Mutating a minibinder against Trichuris acyl carrier protein

The target is acyl carrier protein from Trichuris.

Target sequence: MPKAGRVFFGHKPPYTMKTVRDRVLLVLQLYDKINPDKLTLSSHFTNDLGLDSLDQVEVIMAMEEEFGFEIPPADGELLMTPGDIVKYVCRKEDVYE

Starting binder: PMSIEELERELERLRAELRDLQGQMEAVREAMIRSADPGELMRIYMGLNAQYQSTLAEYKAVFRALRRAR

Predicted structure:
């Protein structure tokens, strides 16, 4: 039963931290320039995964399409690991668990 | 409206252009670090950056169109 005065069913898809993380990792696993064997939440896009700045733009755009909101360039420049993206999306979608 | 094949070719062309502009900007930046008077190099850098931003906007539009067509 939903609590009175809280978010009601049917207004937004239910995200959890786990579902955000799983979706972020899936998008990255499907990106052809990332070696999935090197992919972790802490893997640095440039230093560990070998992406250049244009590759990172493509990653951010894929995340925008996946989650349905725009990521300003200034924010995107600070997202250096999959974990950074997970935290960003969770803050944007008000996901706390 | 562009076909999927046309969008793919355009994306590849724009990607190559962006990488070329990026290389030019890096070279100018390195020259600025070594210059005693980098003012003209700064103007060149700003022009390249404006061109990069314009081309990047075009790239993003094509990328989005391609993902929706697939």
């Amino acid at each position: 039963m939903p609590k009175a005065g809280r978010v009601f069913f049917g207004h937004k898809p239910p995200y959890t931290m786990k579902t955000v993380r799983d979706r972020v990792l899936l998008v990255l696993q499907l990106y052809d320039k990332i070696n999935p064997d090197k992919l972790t939440l802490s893997s640095h896009f440039t230093n560990d995964l070998g992406l250049d700045s244009l590759d990172q733009v493509e990653v951010i755009m894929a995340m925008e399409e996946e989650f349905g909101f725009e990521i300003p360039p200034a924010d995107g420049e600070l997202l250096m690991t999959p974990g950074d993206i997970v935290k960003y999306v969770c803050r944007k979608e008000d996901v706390y668990e | 409206p562009m076909s999927i094949e046309e969008l793919e070719r355009e994306l590849e062309r724009l990607r190559a252009e962006l990488r070329d502009l990026q290389g030019q900007m890096e070279a100018v930046r390195e020259a600025m670090i070594r210059s005693a008077d980098p003012g003209e190099l700064m103007r060149i850098y700003m022009g390249l950056n404006a061109q990069y931003q314009s081309t990047l906007a075009e790239y993003k539009a094509v990328f989005r169109a391609l993902r929706r067509a697939r």

Every structure here is predicted, and every binding outcome is inferred from those models rather than measured.

Design 1. Assuming the binder acquires L56A+Y59K, the complex is predicted to be less stable. Both mutations remove hydrophobic bulk from helix 2. Neither the starting binder nor this variant can be placed reliably on the target, so no particular contact explains the decline. The starting binder remains the parent sequence, the best design so far and the base for the next mutations.

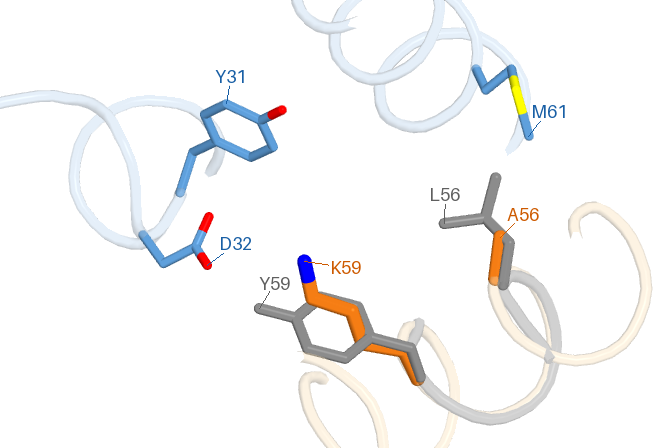
L56A+Y59K near target Tyr31, Asp32 and Met61, with the old binder overlaid on the new pose (old side chains gray, new ones orange, target residues blue). In every panel, a dashed line is a polar contact in that particular model; the discussion ignores those that don't recur across predictions.

Design 2. Against the target, the K60L+F63Y variant is predicted to perform worse than the parent sequence. Helix 2 loses a positive charge at position 60 and gains a hydroxyl on the ring at 63. The binding mode is still uncertain, which leaves the cause open.

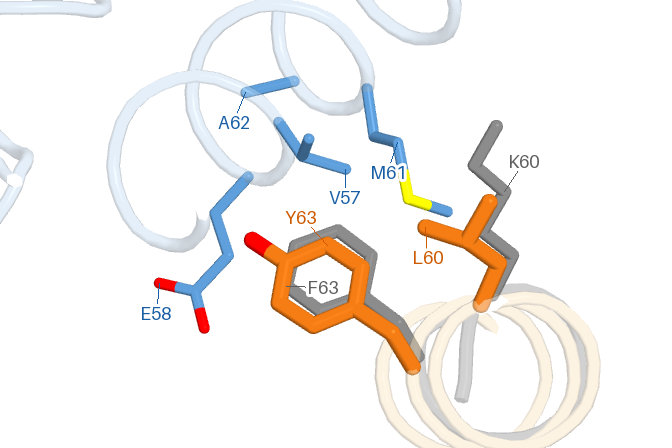
K60L+F63Y with target Val57, Glu58, Met61 and Ala62.

Design 3. For the Q22L+Y59F variant, the computed affinity holds about steady. This model does offer contacts to read: binder Phe59 on helix 2 rests against target Leu54 and Glu58, while Leu22 on helix 1 only grazes target Ser53. That brings no clear gain, and neither mutation is kept.

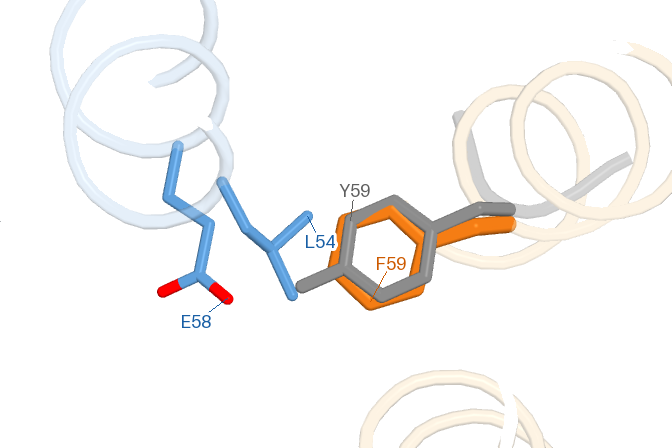
Y59F with target Leu54 and Glu58.

Design 4. With R15M+K60W, the complex is expected to be less stable. Each binder helix trades a positive side chain for a hydrophobic one. Losing those charges could hurt against an acidic target, though there is no dependable pose to check that against.

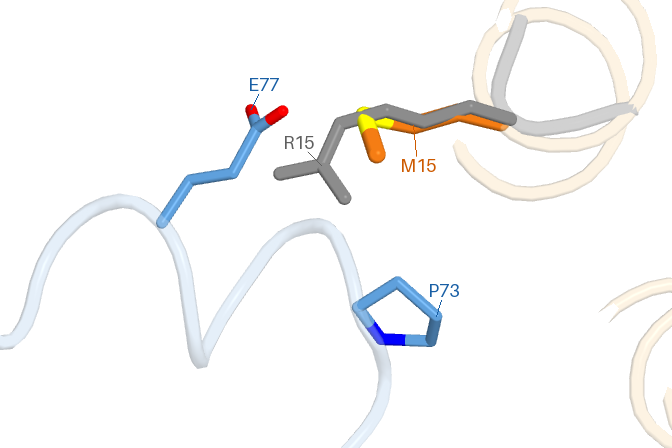
R15M near target Pro73 and Glu77, with the old binder overlaid on the new pose.

Design 5. The P1G+S54V variant is predicted to perform on par with the parent sequence. One mutation loosens the binder's N-terminus, and the other replaces a small polar residue on helix 2 with a branched hydrophobic one. Placement on the target stays unresolved, and the parent sequence is unchanged.

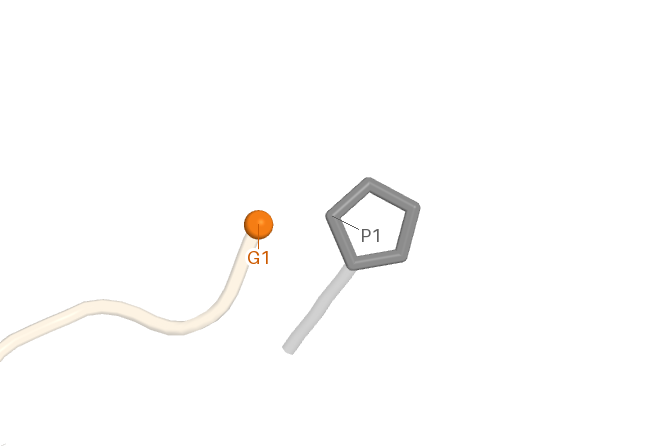
P1G, with no target residue near enough to draw.

Design 6. For Y59V+R64Q, the predicted affinity declines. Helix 2 gives up an aromatic ring and a positive charge together. Without a trustworthy model of either complex, contacts cannot tell us which loss matters.

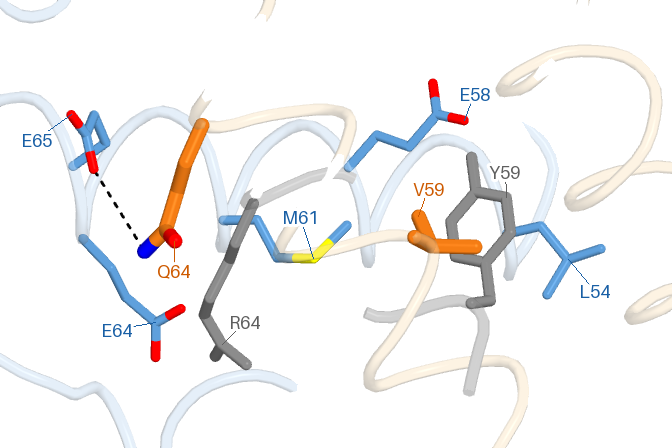
Y59V+R64Q with target Leu54, Glu58, Met61, Glu64 and Glu65.

Design 7. If the binder takes on Q22H+R67M, the modelled complex is about as stable as before. An imidazole replaces an amide on helix 1, and a neutral chain replaces arginine near the end of helix 2. The binder still finds no well-defined position, and the pair is dropped.

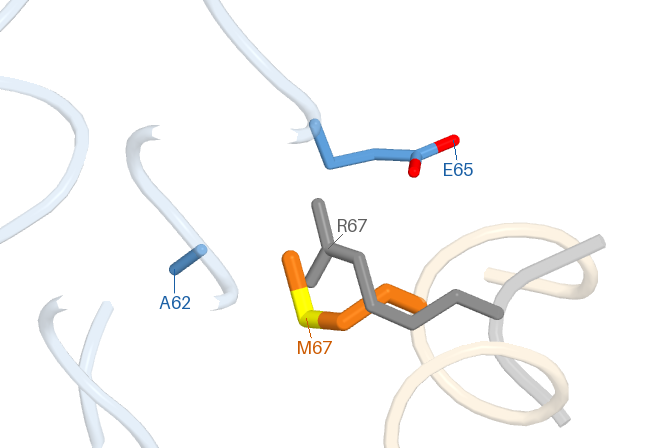
R67M with target Ala62 and Glu65.

Design 8. The L18G+K60L variant fares worse than the parent sequence in the predictions. Glycine removes a hydrophobic side chain from helix 1 and tends to destabilize helices, while helix 2 again loses Lys60. Either could contribute, but the pose is too uncertain to say.

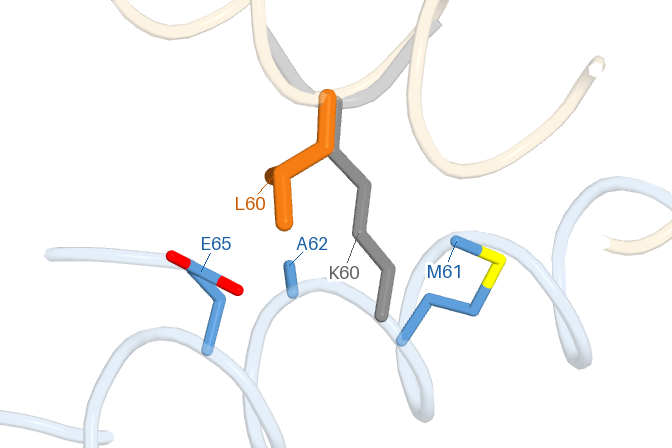
K60L near target Met61, Ala62 and Glu65, with the old binder overlaid on the new pose.

Design 9. For K60V+F63L, the computed affinity falls. Both helix 2 positions become shorter and aliphatic, again with no reliable contacts to interpret. Each hydrophobic replacement of binder Lys60 so far accompanies a decline, although always alongside a second mutation.

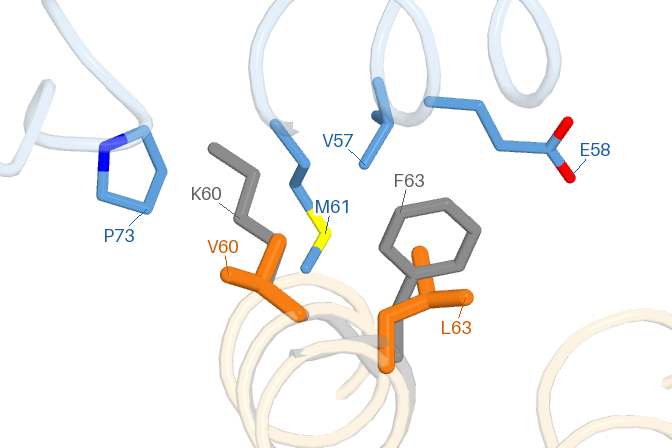
K60V+F63L near target Val57, Glu58, Met61 and Pro73, with the old binder overlaid on the new pose.

Design 10. Assuming the binder acquires Q22E+T55P, the complex is predicted to be far more stable. Where the parent had no settled binding mode, Glu22 on binder helix 1 now forms a hydrogen bond with target Ser53. A carboxylate is a strong acceptor and a natural partner for serine. Pro55 on helix 2 makes no consistent target contact, but proline can bend a helix and might change how its neighbors are presented. The two arrive together, so neither earns the credit alone. This becomes the parent sequence.

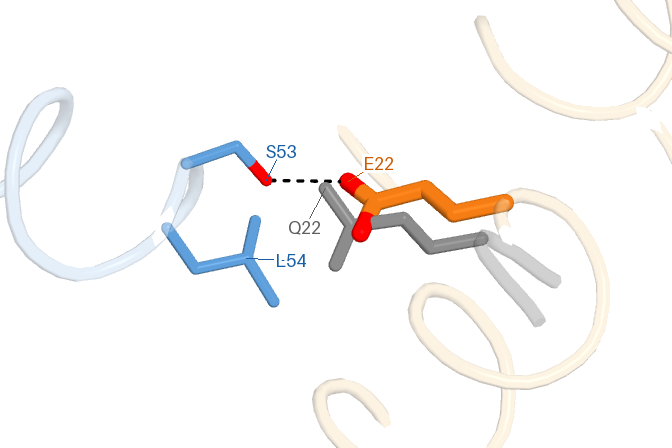
Q22E with target Ser53 and Leu54.

Design 11. Against the target, R19L+G23A+Y59F is predicted to perform better than the parent sequence. On helix 1, Leu19 keeps the contact that arginine made with target Leu54 but gives up the salt bridge to target Asp52. On helix 2, Phe59 loses tyrosine's hydrogen bond to target Glu58, still lies against that residue and Leu54, and also reaches target Val57. Binder Ala23 has no lasting contact, though alanine favors a helix more than glycine does. Plausibly, nonpolar packing around target Leu54 and a firmer helix outweigh the lost polar bonds. All three mutations carry forward.

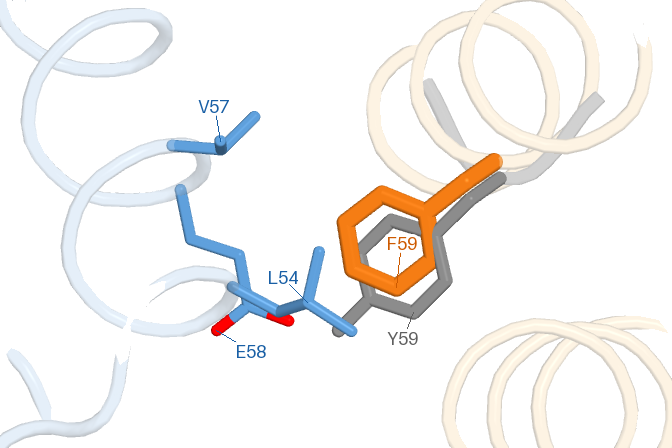
Y59F with target Leu54, Val57 and Glu58.

Design 12. For the E5P+L11H variant, the predicted affinity improves. Both mutations lie in helix 1. Binder Leu11 only brushed target Glu58, whereas His11 hydrogen-bonds to it, giving the carboxylate a polar partner. Meanwhile, binder Arg15 loses its salt bridge to that glutamate. Position 5 has no persistent target contact before or after, and proline is often tolerated near the start of a helix. The histidine bond is the more visible explanation, but it is not tested alone. Both mutations join the parent sequence.

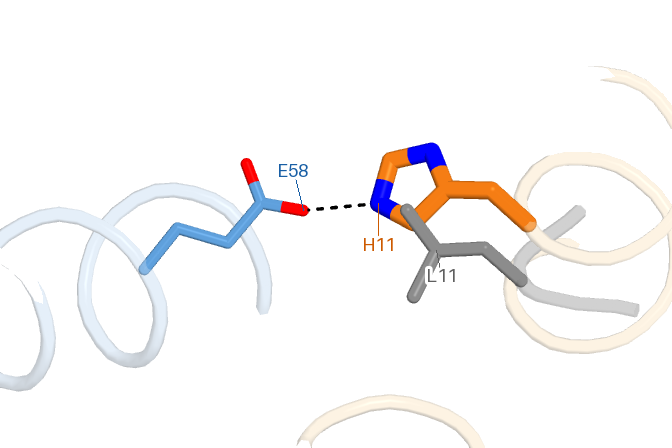
L11H with target Glu58.

Design 13. With L19E+F59Y+R64V, the complex is expected to be less stable. Binder position 19 exchanges its packing against target Leu54 for a negative charge close to target Asp52, a likely repulsion. Binder Arg64 lay against target Met61 and formed a salt bridge with Glu65, and the short valine scarcely reaches either. Binder Tyr59 restores the hydrogen bond to target Glu58, while binder Arg15 and Arg68 gain salt bridges to target Glu58 and Glu65, respectively. These additions apparently fail to cover the losses, and the parent sequence stays.

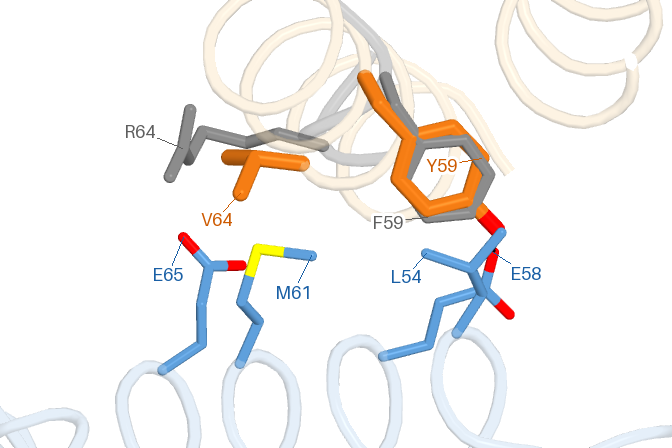
F59Y+R64V with target Leu54, Glu58, Met61 and Glu65.

Design 14. The F59W+F63V variant is predicted to perform far worse than the parent sequence. In the parent, Phe59 covers target Leu54 and Glu58, and Phe63, a helical turn along, covers target Glu58 and Met61. With one ring enlarged and the other removed, the binder can no longer be placed with confidence. Crowding at 59, a gap at 63, or both could be responsible.

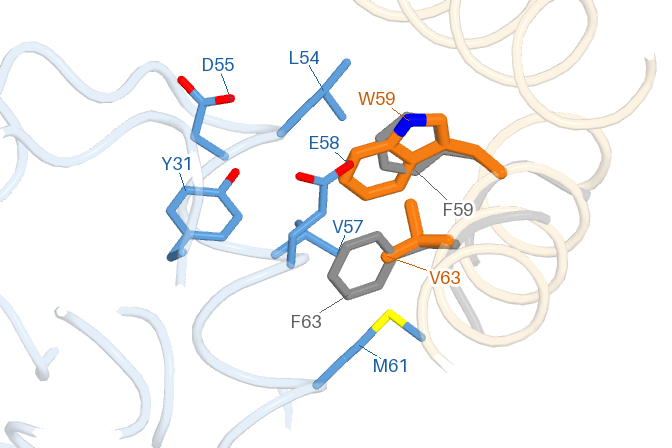
F59W+F63V overlaid on the parent's pose, with target Tyr31, Leu54, Asp55, Val57, Glu58 and Met61.

Design 15. For L19N+F63M, the computed affinity drops sharply. Binder Leu19 sat against target Leu54, but the polar asparagine makes only glancing contact with that residue and target Asp52. Binder Met63 keeps phenylalanine's partners, target Glu58 and Met61, and binder Arg15 regains its bridge to Glu58. Lost packing at 19 is a reasonable suspect, though a flexible methionine may also be a poor substitute for a flat ring.

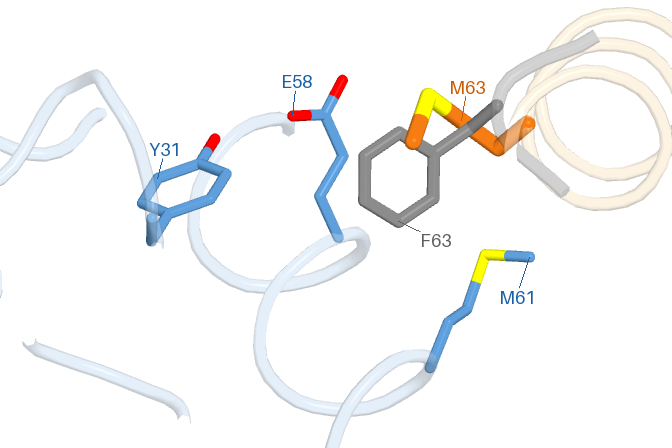
F63M with target Tyr31, Glu58 and Met61.

Design 16. If the binder takes on F63Q+R64I, the modelled complex is far less stable. Both original helix 2 residues press against target Met61, and the arginine also pairs with target Glu65. The mutations make the aromatic position polar and the charged position hydrophobic, and the defined binding mode disappears. This suggests that at least one of the two needs its original chemistry.

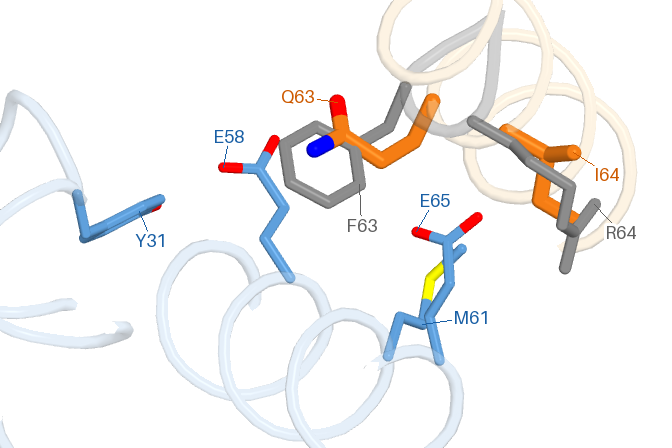
F63Q+R64I with target Tyr31, Glu58, Met61 and Glu65.

Design 17. Against the target, Q24R+S35T is expected to perform on par with the parent sequence. Binder position 24 is in helix 1 and position 35 is in the connecting loop. Neither engages the target consistently before or after, which fits the neutral result. The mutations are not retained.

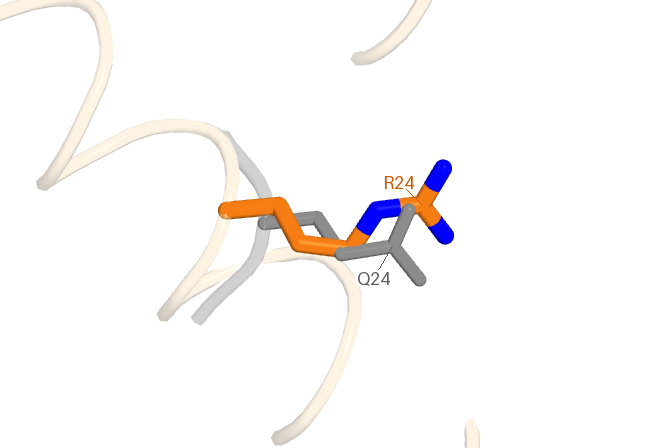
Q24R, with no target residue near enough to draw.

Design 18. For E22V+F63L, the predicted affinity declines steeply. Valine's side chain cannot make the hydrogen bond that binder Glu22 had with target Ser53, and it only skims that residue. Binder Leu63 still contacts target Glu58 and Met61, but with a smaller side chain. Elsewhere, binder Arg15 bridges to target Glu58 and binder Leu19 meets target Asp52, without rescuing the design. The result fits an important role for the Ser53 bond, although the missing ring may share the blame.

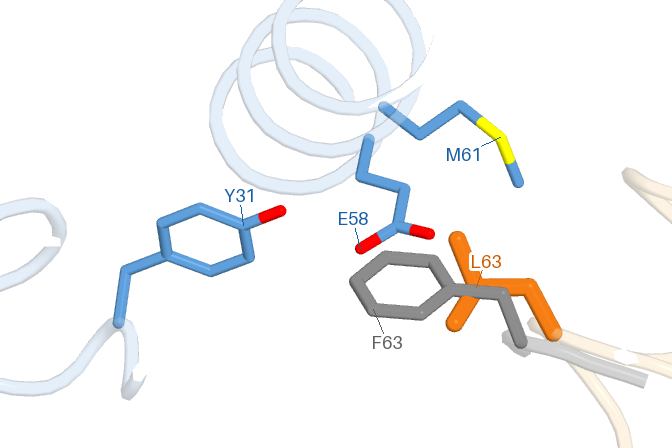
F63L with target Tyr31, Glu58 and Met61.

Design 19. Assuming the binder acquires R15A+K60E, the complex is predicted to be far less stable. Despite lying near the positive target Lys33, binder Arg15 forms salt bridges with target Asp52 and Asp55 and leans on Leu54. Alanine keeps only a faint touch on that leucine. Binder Lys60 lies across target Val57 and Met61, whereas glutamate retains only Met61. Both mutations also make the binder more negative opposite an acidic surface, which probably adds to the cost.

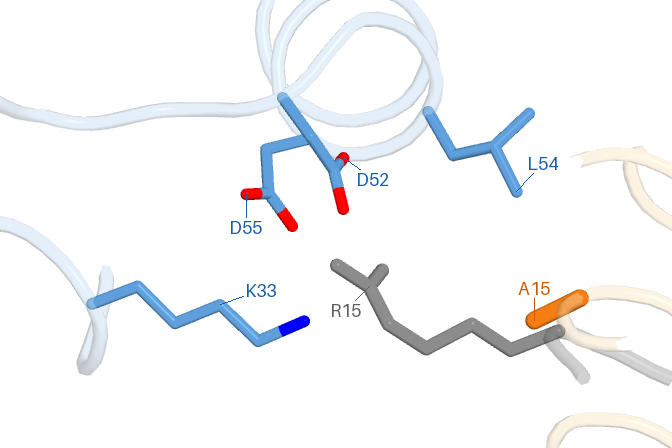
R15A with target Lys33, Asp52, Leu54 and Asp55.

The best binder overall is design 12, which carries E5P+L11H+R19L+Q22E+G23A+T55P+Y59F. It is predicted to bind far better than the starting binder, and its interface is modelled with confidence.

Final sequence: PMSIPELEREHERLRAELLDLEAQMEAVREAMIRSADPGELMRIYMGLNAQYQSPLAEFKAVFRALRRAR

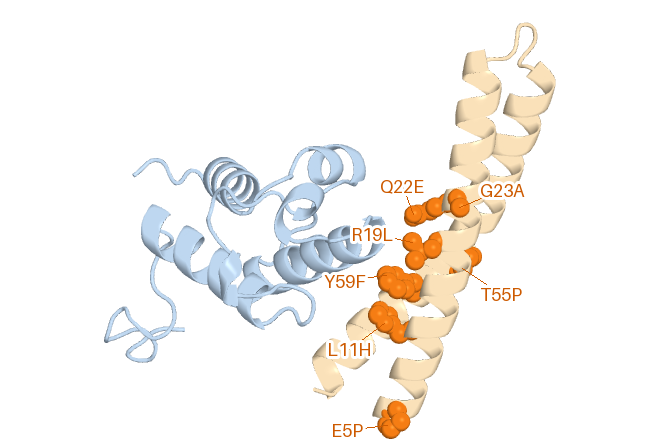
The whole final complex, with the target pale blue, the binder pale orange and the side chains that differ from the start as orange spheres.

So what does this target want? The predictions favor a binder that covers the hydrophobic side of the target helix running from Ser53 to Glu65 and supplies partners for the polar residues around it. Every design changes several residues at once, so the preferences at single positions are inferences.

At the center, the models favor nonpolar packing. Binder Leu18, Leu19 and Phe59 gather around target Leu54, and binder Phe63 lies over target Glu58 and Met61. Phenylalanine is the best-supported choice at both aromatic positions, although Y59F accompanies a gain only in design 11 and not in design 3. Every design that replaces Phe63 does worse.

Around that center, they favor hydrogen-bonding groups and long, positive side chains. Binder Glu22 pairs with target Ser53, and binder His11 with target Glu58. Binder Arg15 serves target Asp52 and Asp55, while binder Arg64 and Arg67 share target Glu65 and rest on Met61 and Ala62, respectively. Binder Lys60 seems to contribute through its long chain lying across target Val57 and Met61. The binder's Pro5, Ala23 and Pro55 come with the improvements but make no regular contact, so any benefit from them is probably indirect.

The predictions argue against polar or acidic residues at binder position 19, valine in place of Glu22, resizing the rings at 59 and 63, and stripping the long basic side chains from 15, 60 or 64. They also give no reason to chase every possible salt bridge: the one between binder Arg15 and target Glu58 disappears in an improved design and returns in several poorer ones.